# Binding a cyanobacterial ketohydroxyglutarate aldolase

The surface we are looking at belongs to ketohydroxyglutarate aldolase from Cyanobacteriota. It is mostly beta strands, where hydrophobic side chains lie among glutamates and glutamines, and it runs into a loop near the end of the chain.

Here is the target sequence: MSEVNLSVLVKDQYRERILEVVAALQADGMKVEQLMEQIGVIAGSIDSTKLAGIERIEGVSAVELAQGYQLEPPTSEIQ

And here is our starting minibinder, 93 residues long: NKLHASYGNIKIVTNSFKRDGRIIPFMYMTVKNPDLSDEEFIEELTILADKIFGKLSPEMQILLIEMVERAKELGKKKFLEENNSKYIEVPIQ

Here is the predicted structure of the unmutated complex.
Amino acid sequence: MSEVNLSVLVKDQYRERILEVVAALQADGMKVEQLMEQIGVIAGSIDSTKLAGIERIEGVSAVELAQGYQLEPPTSEIQ
Amino acid sequence: NKLHASYGNIKIVTNSFKRDGRIIPFMYMTVKNPDLSDEEFIEELTILADKIFGKLSPEMQILLIEMVERAKELGKKKFLEENNSKYIEVPIQ
Repeated sequence: MSEVNLSVLVKDQYRERILEVVAALQADGMKVEQLMEQIGVIAGSIDSTKLAGIERIEGVSAVELAQGYQLEPPTSEIQ
Repeated sequence: NKLHASYGNIKIVTNSFKRDGRIIPFMYMTVKNPDLSDEEFIEELTILADKIFGKLSPEMQILLIEMVERAKELGKKKFLEENNSKYIEVPIQ
């Protein structure tokens, strides 16, 4: 079971009610990290097993995933 | 150009949507430790940006440069309040 990063595009008719869409996404397990109201995008992460449910939420137009990278911090001499 | 990457306390996420015959590339940033100094913030942001730059499309590279330049100009607190996401629209061919 792995966590995936995703962004959700909101349907135009739901743009003025975007906070209701945010609440529905959170109820289905999405951790919301950013809300970009001007372009109708809600972004964050979710358990991959719950991803299909996100696509069915009222007001969701599209879902896009992002590929993950974890880079080493400068707290060691490892480069 | 659909990645999320972390370094130190900083995460940058890029993604895009296709809408009405256009692509809307966007990126946003989160900071894990809100008490990070401006110096540490800029240092970590610069390192992260440098490491991901070559993985990004030319459009995203422009957005990343603008985000970093704005962060240096404004400092952490003001940047995060006003400028922690960027987007543009690009015609599809």

Every structure and binding effect here is computed, not measured, and may be mistaken. We compare each mutant with the parent, meaning the best design so far.

## The first helix and the target's last strand

We begin with p.Ala5Leu/p.Lys86Phe, for which the calculation suggests better binding. In the binder's first helix, Ala5 only grazes target Tyr69, whereas leucine rests against it. Position 86, in the third strand, makes no lasting contact either way. Covering the tyrosine plausibly helps, though we cannot separate the mutations. Both go forward into the new parent.

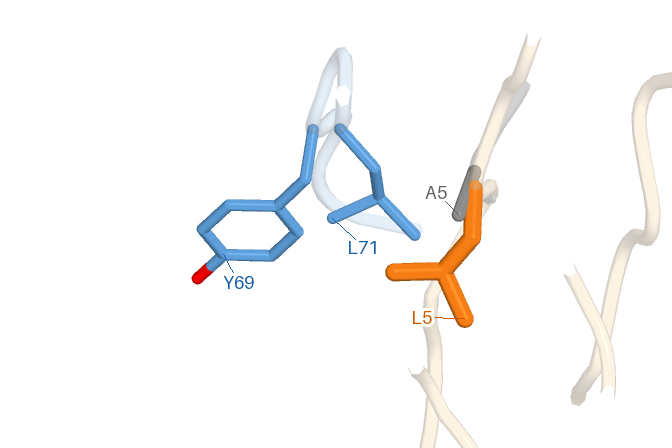
Here is p.Ala5Leu beside target Tyr69 and Leu71, with the old side chain gray, the new one orange and target residues blue. Throughout, dashed lines are the polar contacts of just the one model drawn; the text follows the consensus of the predictions, so the two can differ.

The p.Leu3Ile/p.Ser16Arg mutant is expected to lose affinity. Isoleucine in the first helix still meets target Tyr69, and position 16 in the first strand still only brushes target Glu64. These contacts do not explain the loss. We keep the parent.

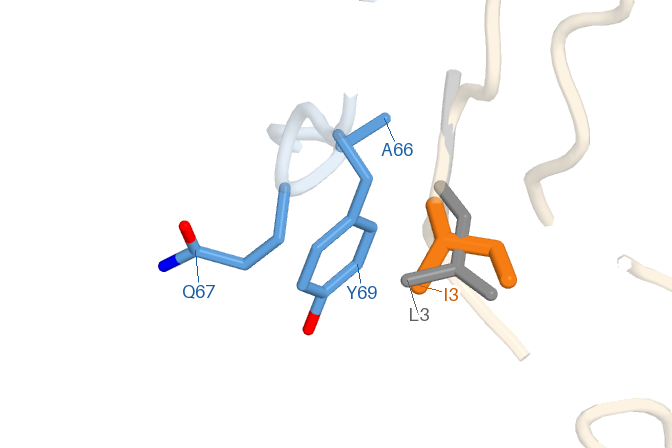
We see p.Leu3Ile with target Ala66, Gln67 and Tyr69.

## The sheet face and its borders

Now p.Tyr28Asn/p.Asn83Gln against the parent: predicted to be far weaker. Binder Tyr28, in the second strand, hydrogen-bonds to target Glu33 and lies against Gln34, Met36 and Ala43, while binder loop residue Asn83 makes a backbone hydrogen bond with Gln34. The mutant cannot be placed reliably, so we can only suspect that asparagine is too small to replace the ring.

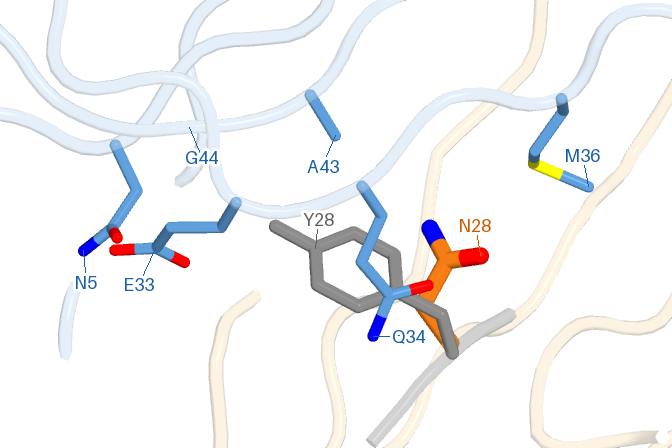
This is p.Tyr28Asn among target Glu33, Gln34, Met36 and Ala43.

After p.Lys18Glu/p.Arg19Gly, modelled affinity stands below the parent's. In the binder's first strand, Lys18 hardly reaches target Leu9, but Arg19 leans on it and hydrogen-bonds to the backbone of target Ile39. Neither replacement holds a contact. Arginine's reach seems worth having, despite the positive charge of target Arg15 nearby.

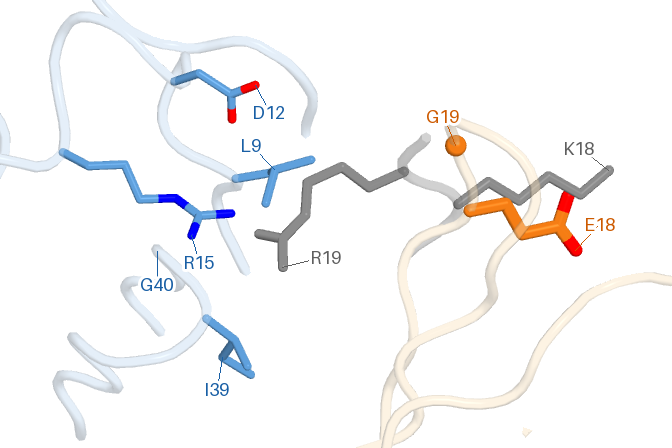
Here p.Lys18Glu/p.Arg19Gly appears with target Leu9, Asp12, Arg15 and Ile39.

Next, p.Asn83Glu/p.Ser85Asp leaves us an equally good binder, by prediction. In this binder loop, position 83 gives up its hydrogen bond with target Gln34, while Asp85 gains one and stays against target Met36. The exchange may simply cancel out, and the parent stays.

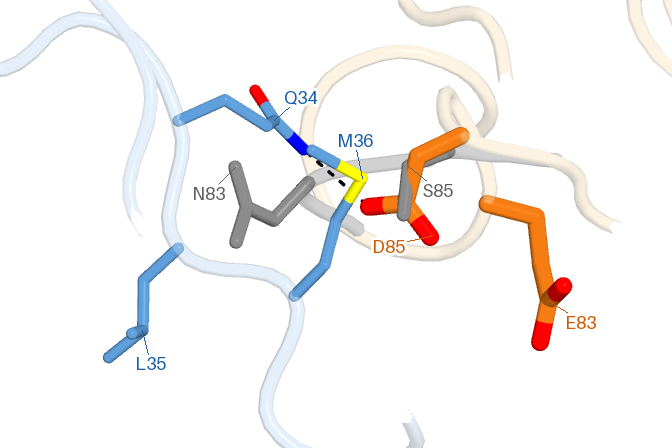
This view shows p.Asn83Glu/p.Ser85Asp by target Gln34, Leu35 and Met36.

For p.Leu5Val/p.Asn15Met, the computed verdict is strongly unfavorable. Binder Val5 retains target Tyr69 and adds Leu71. In the first strand, Met15 spreads over target Leu6, Ser7 and Glu64 through Ala66, but loses asparagine's hydrogen bond to the Glu64 backbone. Extra contact may be poor compensation for leaving a backbone group without its partner.

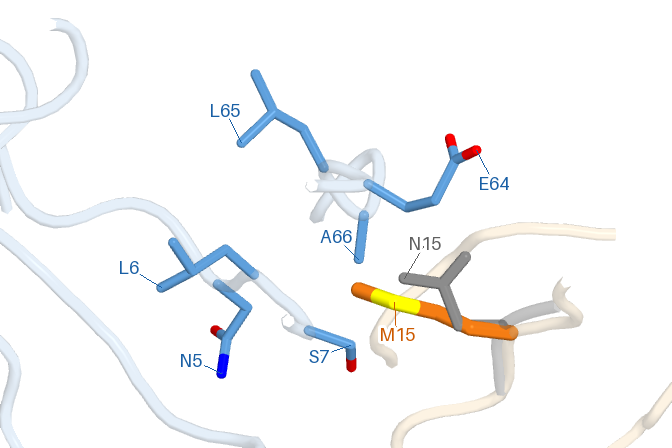
We see p.Asn15Met with target Leu6, Ser7, Glu64, Leu65 and Ala66.

Evaluating p.Leu3Ala/p.Phe26Tyr suggests much poorer predicted binding. Binder Ala3 lets go of target Tyr69. In the second strand, Phe26 sits on target Ser7, Met36, Ile39 and Val41; tyrosine keeps the hydrophobic partners and hydrogen-bonds to the serine. But the binder shifts, losing hydrogen bonds to the target's last strand. Either the added hydroxyl or the missing leucine could be responsible.

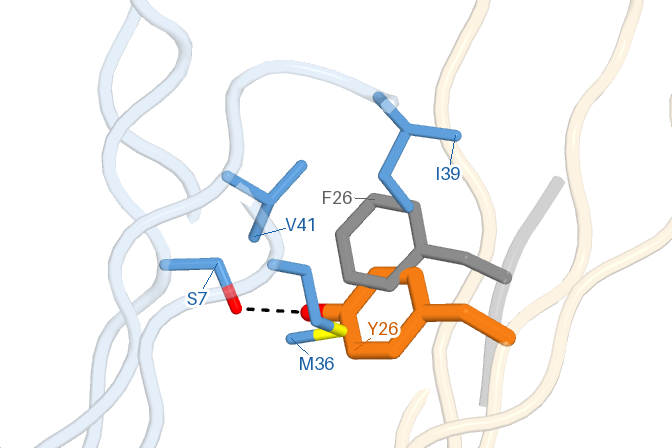
Here is p.Phe26Tyr with target Ser7, Met36, Ile39 and Val41.

The p.Lys2Ile/p.Asn83Leu mutant is expected to lose a great deal of affinity. Binder Lys2, in the first helix, forms a salt bridge with target Glu64 and pairs its backbone with Gln67. Isoleucine does neither, and binder Leu83 drops the bond to target Gln34. Losing polar links at both sites, with little in return, is the likely cost.

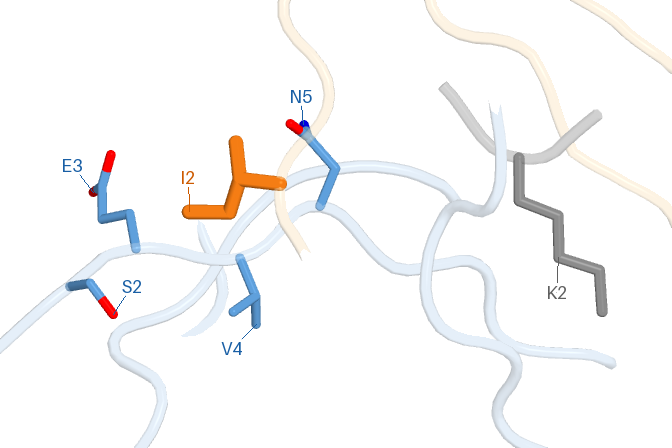
With the old binder laid onto the new pose, p.Lys2Ile appears alongside target Ser2, Glu3, Val4 and Asn5.

Compare p.Asn15Val/p.Lys32Asn with the parent: weaker, as modelled. Binder Val15 touches target Ser7 and Ala66, but its side chain cannot hydrogen-bond to the Glu64 backbone. Binder loop residue Asn32 merely skims target Gln70. The binder also shifts, losing its Lys2 contacts. Again we suspect that position 15 needs its polar group, although neither mutant isolates it.

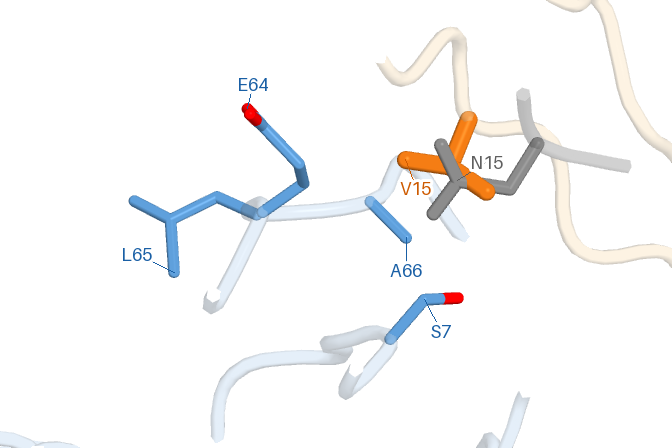
This is p.Asn15Val beside target Ser7, Glu64, Leu65 and Ala66.

Predicted affinity after p.Phe17Met/p.Arg19Lys falls below the parent's. In the binder's first strand, Phe17 spans target Ser7 through Leu9, Val41, and Ala62 through Glu64; methionine misses Val41 and Val63. Binder Lys19 gains a salt bridge with target Asp12 but loses the bond to the Ile39 backbone. The broad ring and arginine's branched tip probably fit better than these slimmer substitutes.

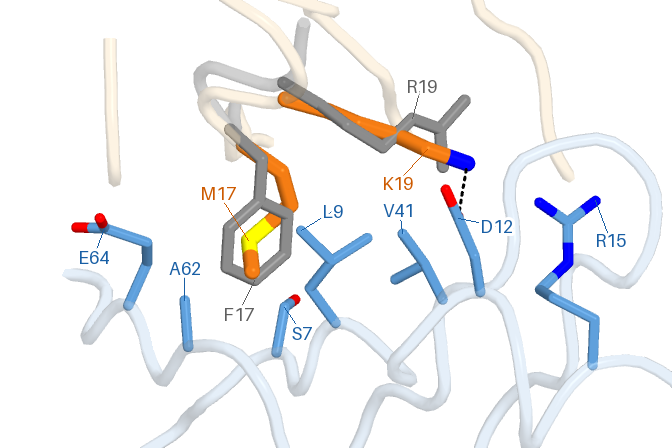
We see p.Phe17Met/p.Arg19Lys among target Ser7, Leu9, Asp12, Val41 and Ala62.

With p.Glu44Asp/p.Asn84Asp we are left with a weaker binder, by calculation. Position 44, in the second helix, has no stable target contact either way. In the binder's loop, Asp84 loses asparagine's backbone hydrogen bond with target Gln34, which may account for the decline.

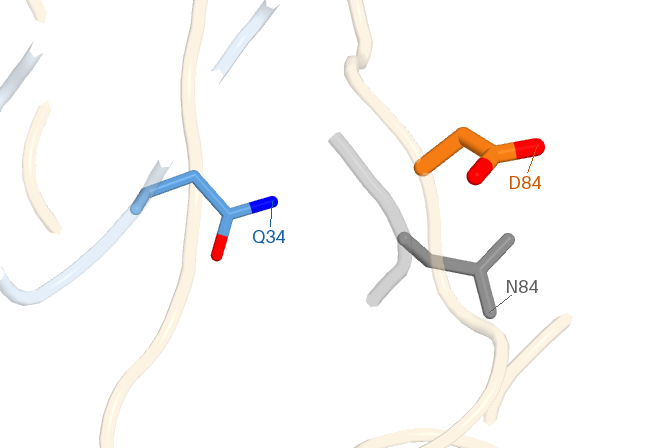
Here p.Asn84Asp is drawn with target Gln34.

For p.Arg19Tyr/p.Tyr87Val, the predicted effect on binding is unfavorable. Binder Tyr19 hydrogen-bonds to target Asp12 but abandons Leu9 and the Ile39 backbone. In the third strand, Val87 keeps target Ile39 but loses tyrosine's hydrogen bond and contact with Gln38. Once more, reaching Asp12 apparently fails to cover the losses.

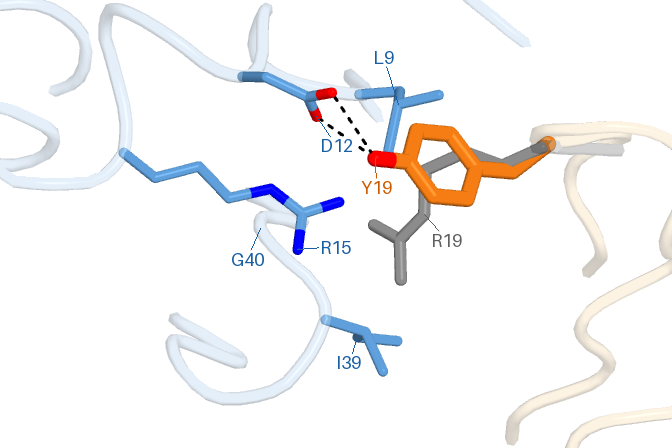
This view shows p.Arg19Tyr with target Leu9, Asp12, Arg15 and Ile39.

## The target's terminal loop and strand edge

Modelling p.Leu5Ser/p.Tyr7Leu suggests far better binding. Binder Ser5 leaves target Tyr69 and just brushes Pro74, while loop position 7 moves from target Glu72 to Leu71, leucine against leucine. The binder shifts: its Lys2 and Leu3 lose contacts, but its Gly8, Ile12 and Thr14 gain backbone hydrogen bonds with target Gln70, Tyr69 and Gln67, respectively.

This strand pairing plausibly explains the gain, and Leu5 may have been useful only in the earlier arrangement. We cannot credit either mutation alone, and both enter the new parent.

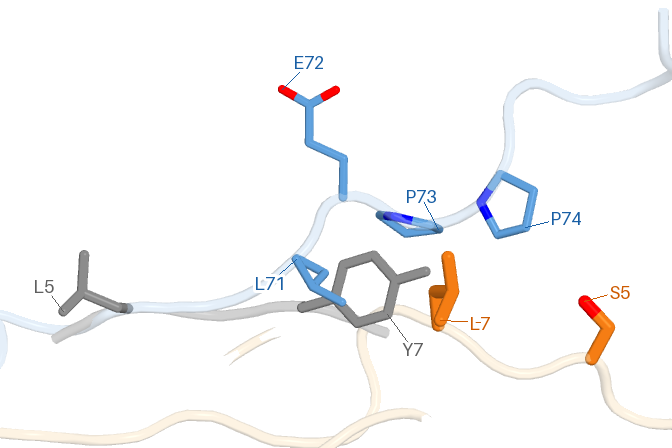
With the old binder laid onto the new pose, we see p.Leu5Ser/p.Tyr7Leu by target Leu71, Glu72, Pro73 and Pro74.

The p.Ile12Phe/p.Pro25Phe mutant is expected to gain affinity. Binder Phe12, in the first strand, keeps the backbone bond with target Tyr69, and position 25 has no lasting target contact before or after. The contacts offer no explanation, though replacing proline might steady the second strand. This becomes our parent.

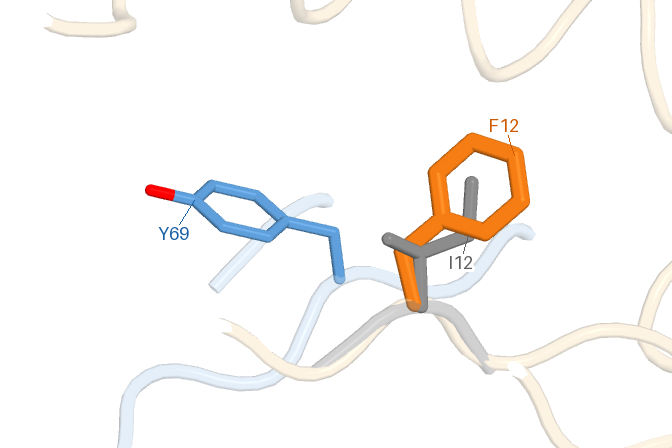
Here is p.Ile12Phe beside target Tyr69.

## Across the binder's first and second strands

Now p.Lys11Arg/p.Arg19Gly versus that parent: computed to be weaker. In the first strand, Arg11 preserves the salt bridge with target Glu33, trading a hydrogen bond to target Asn5 for contact with Gln70. Binder Gly19 again loses target Leu9 and Ile39. Every mutant replacing Arg19 fares worse, which implicates it, though each carries a second mutation.

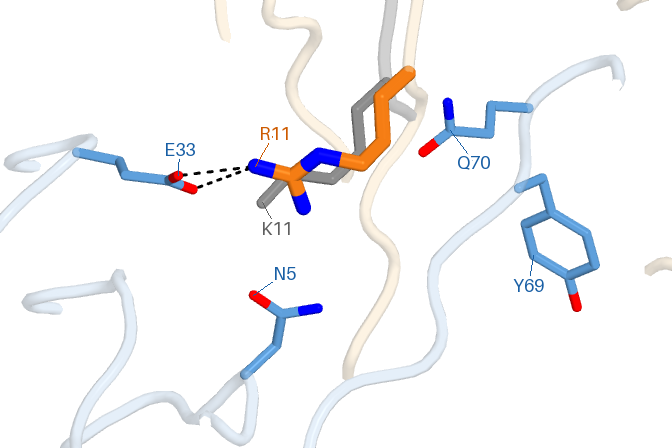
This is p.Lys11Arg with target Asn5, Glu33, Tyr69 and Gln70.

After p.Leu7Ser/p.Phe26Gln, predicted affinity stands far below the parent's. Binder Ser7 loses target Leu71. Binder Gln26 hydrogen-bonds to the target's Ser7 and retains Met36, but releases Ile39 and Val41. Both mutations put polar groups against hydrophobic surface, which probably explains the drop.

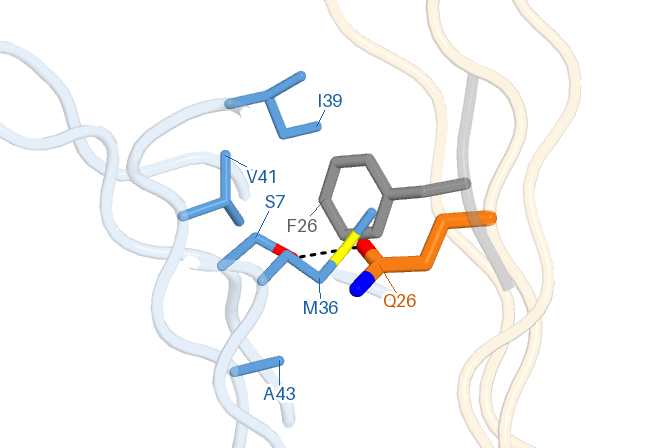
We see p.Phe26Gln among target Ser7, Met36, Ile39, Val41 and Ala43.

The pair p.Met27Ala/p.Gly54Asp leaves a binder predicted to be weaker. Second-strand Met27 only grazes target Met36, and alanine loses even that; position 54, in the second helix, holds no contact either way. Such small direct changes explain little, so the cost may lie within the binder's own fold.

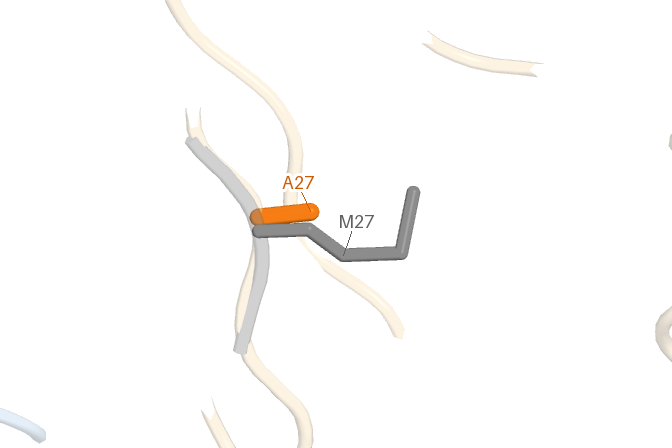
Here is p.Met27Ala, with no target residue near enough to draw.

## The interface as a whole

Our best design carries p.Ala5Ser/p.Tyr7Leu/p.Ile12Phe/p.Pro25Phe/p.Lys86Phe relative to the start. It is predicted to bind far better, with a confidently modelled interface.

Its sequence is: NKLHSSLGNIKFVTNSFKRDGRIIFFMYMTVKNPDLSDEEFIEELTILADKIFGKLSPEMQILLIEMVERAKELGKKKFLEENNSFYIEVPIQ

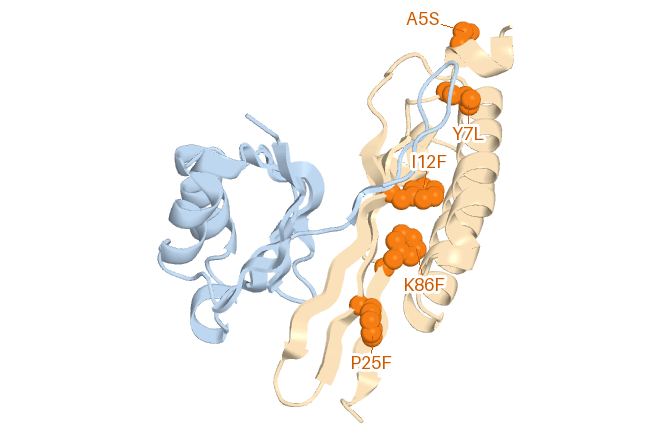
The whole complex shows the target in pale blue and the binder in pale orange, with side chains that differ from the start as orange spheres.

So what does this target want? The predictions favor backbone pairing from binder positions 12 and 14 to target Tyr69 and Gln67, with a hydrophobic side chain such as leucine at 7 joining the second helix around target Leu71. Across the sheet, they favor binder aromatics: Phe17 and Phe26 over the hydrophobic patch around target Val41, and Tyr28 by target Glu33 and Met36.

Around that core, they favor specific polar partners: binder Lys11 for target Glu33, binder Asn15 and Arg19 for the target backbone, and hydrogen bonding from the binder's 83 to 85 loop to target Gln34. Because the mutations come in pairs, these assignments remain inferences. Still, the predictions argue against shrinking the central rings, making position 26 more polar, or trading hydrogen bonds to the target backbone for extra hydrophobic contact.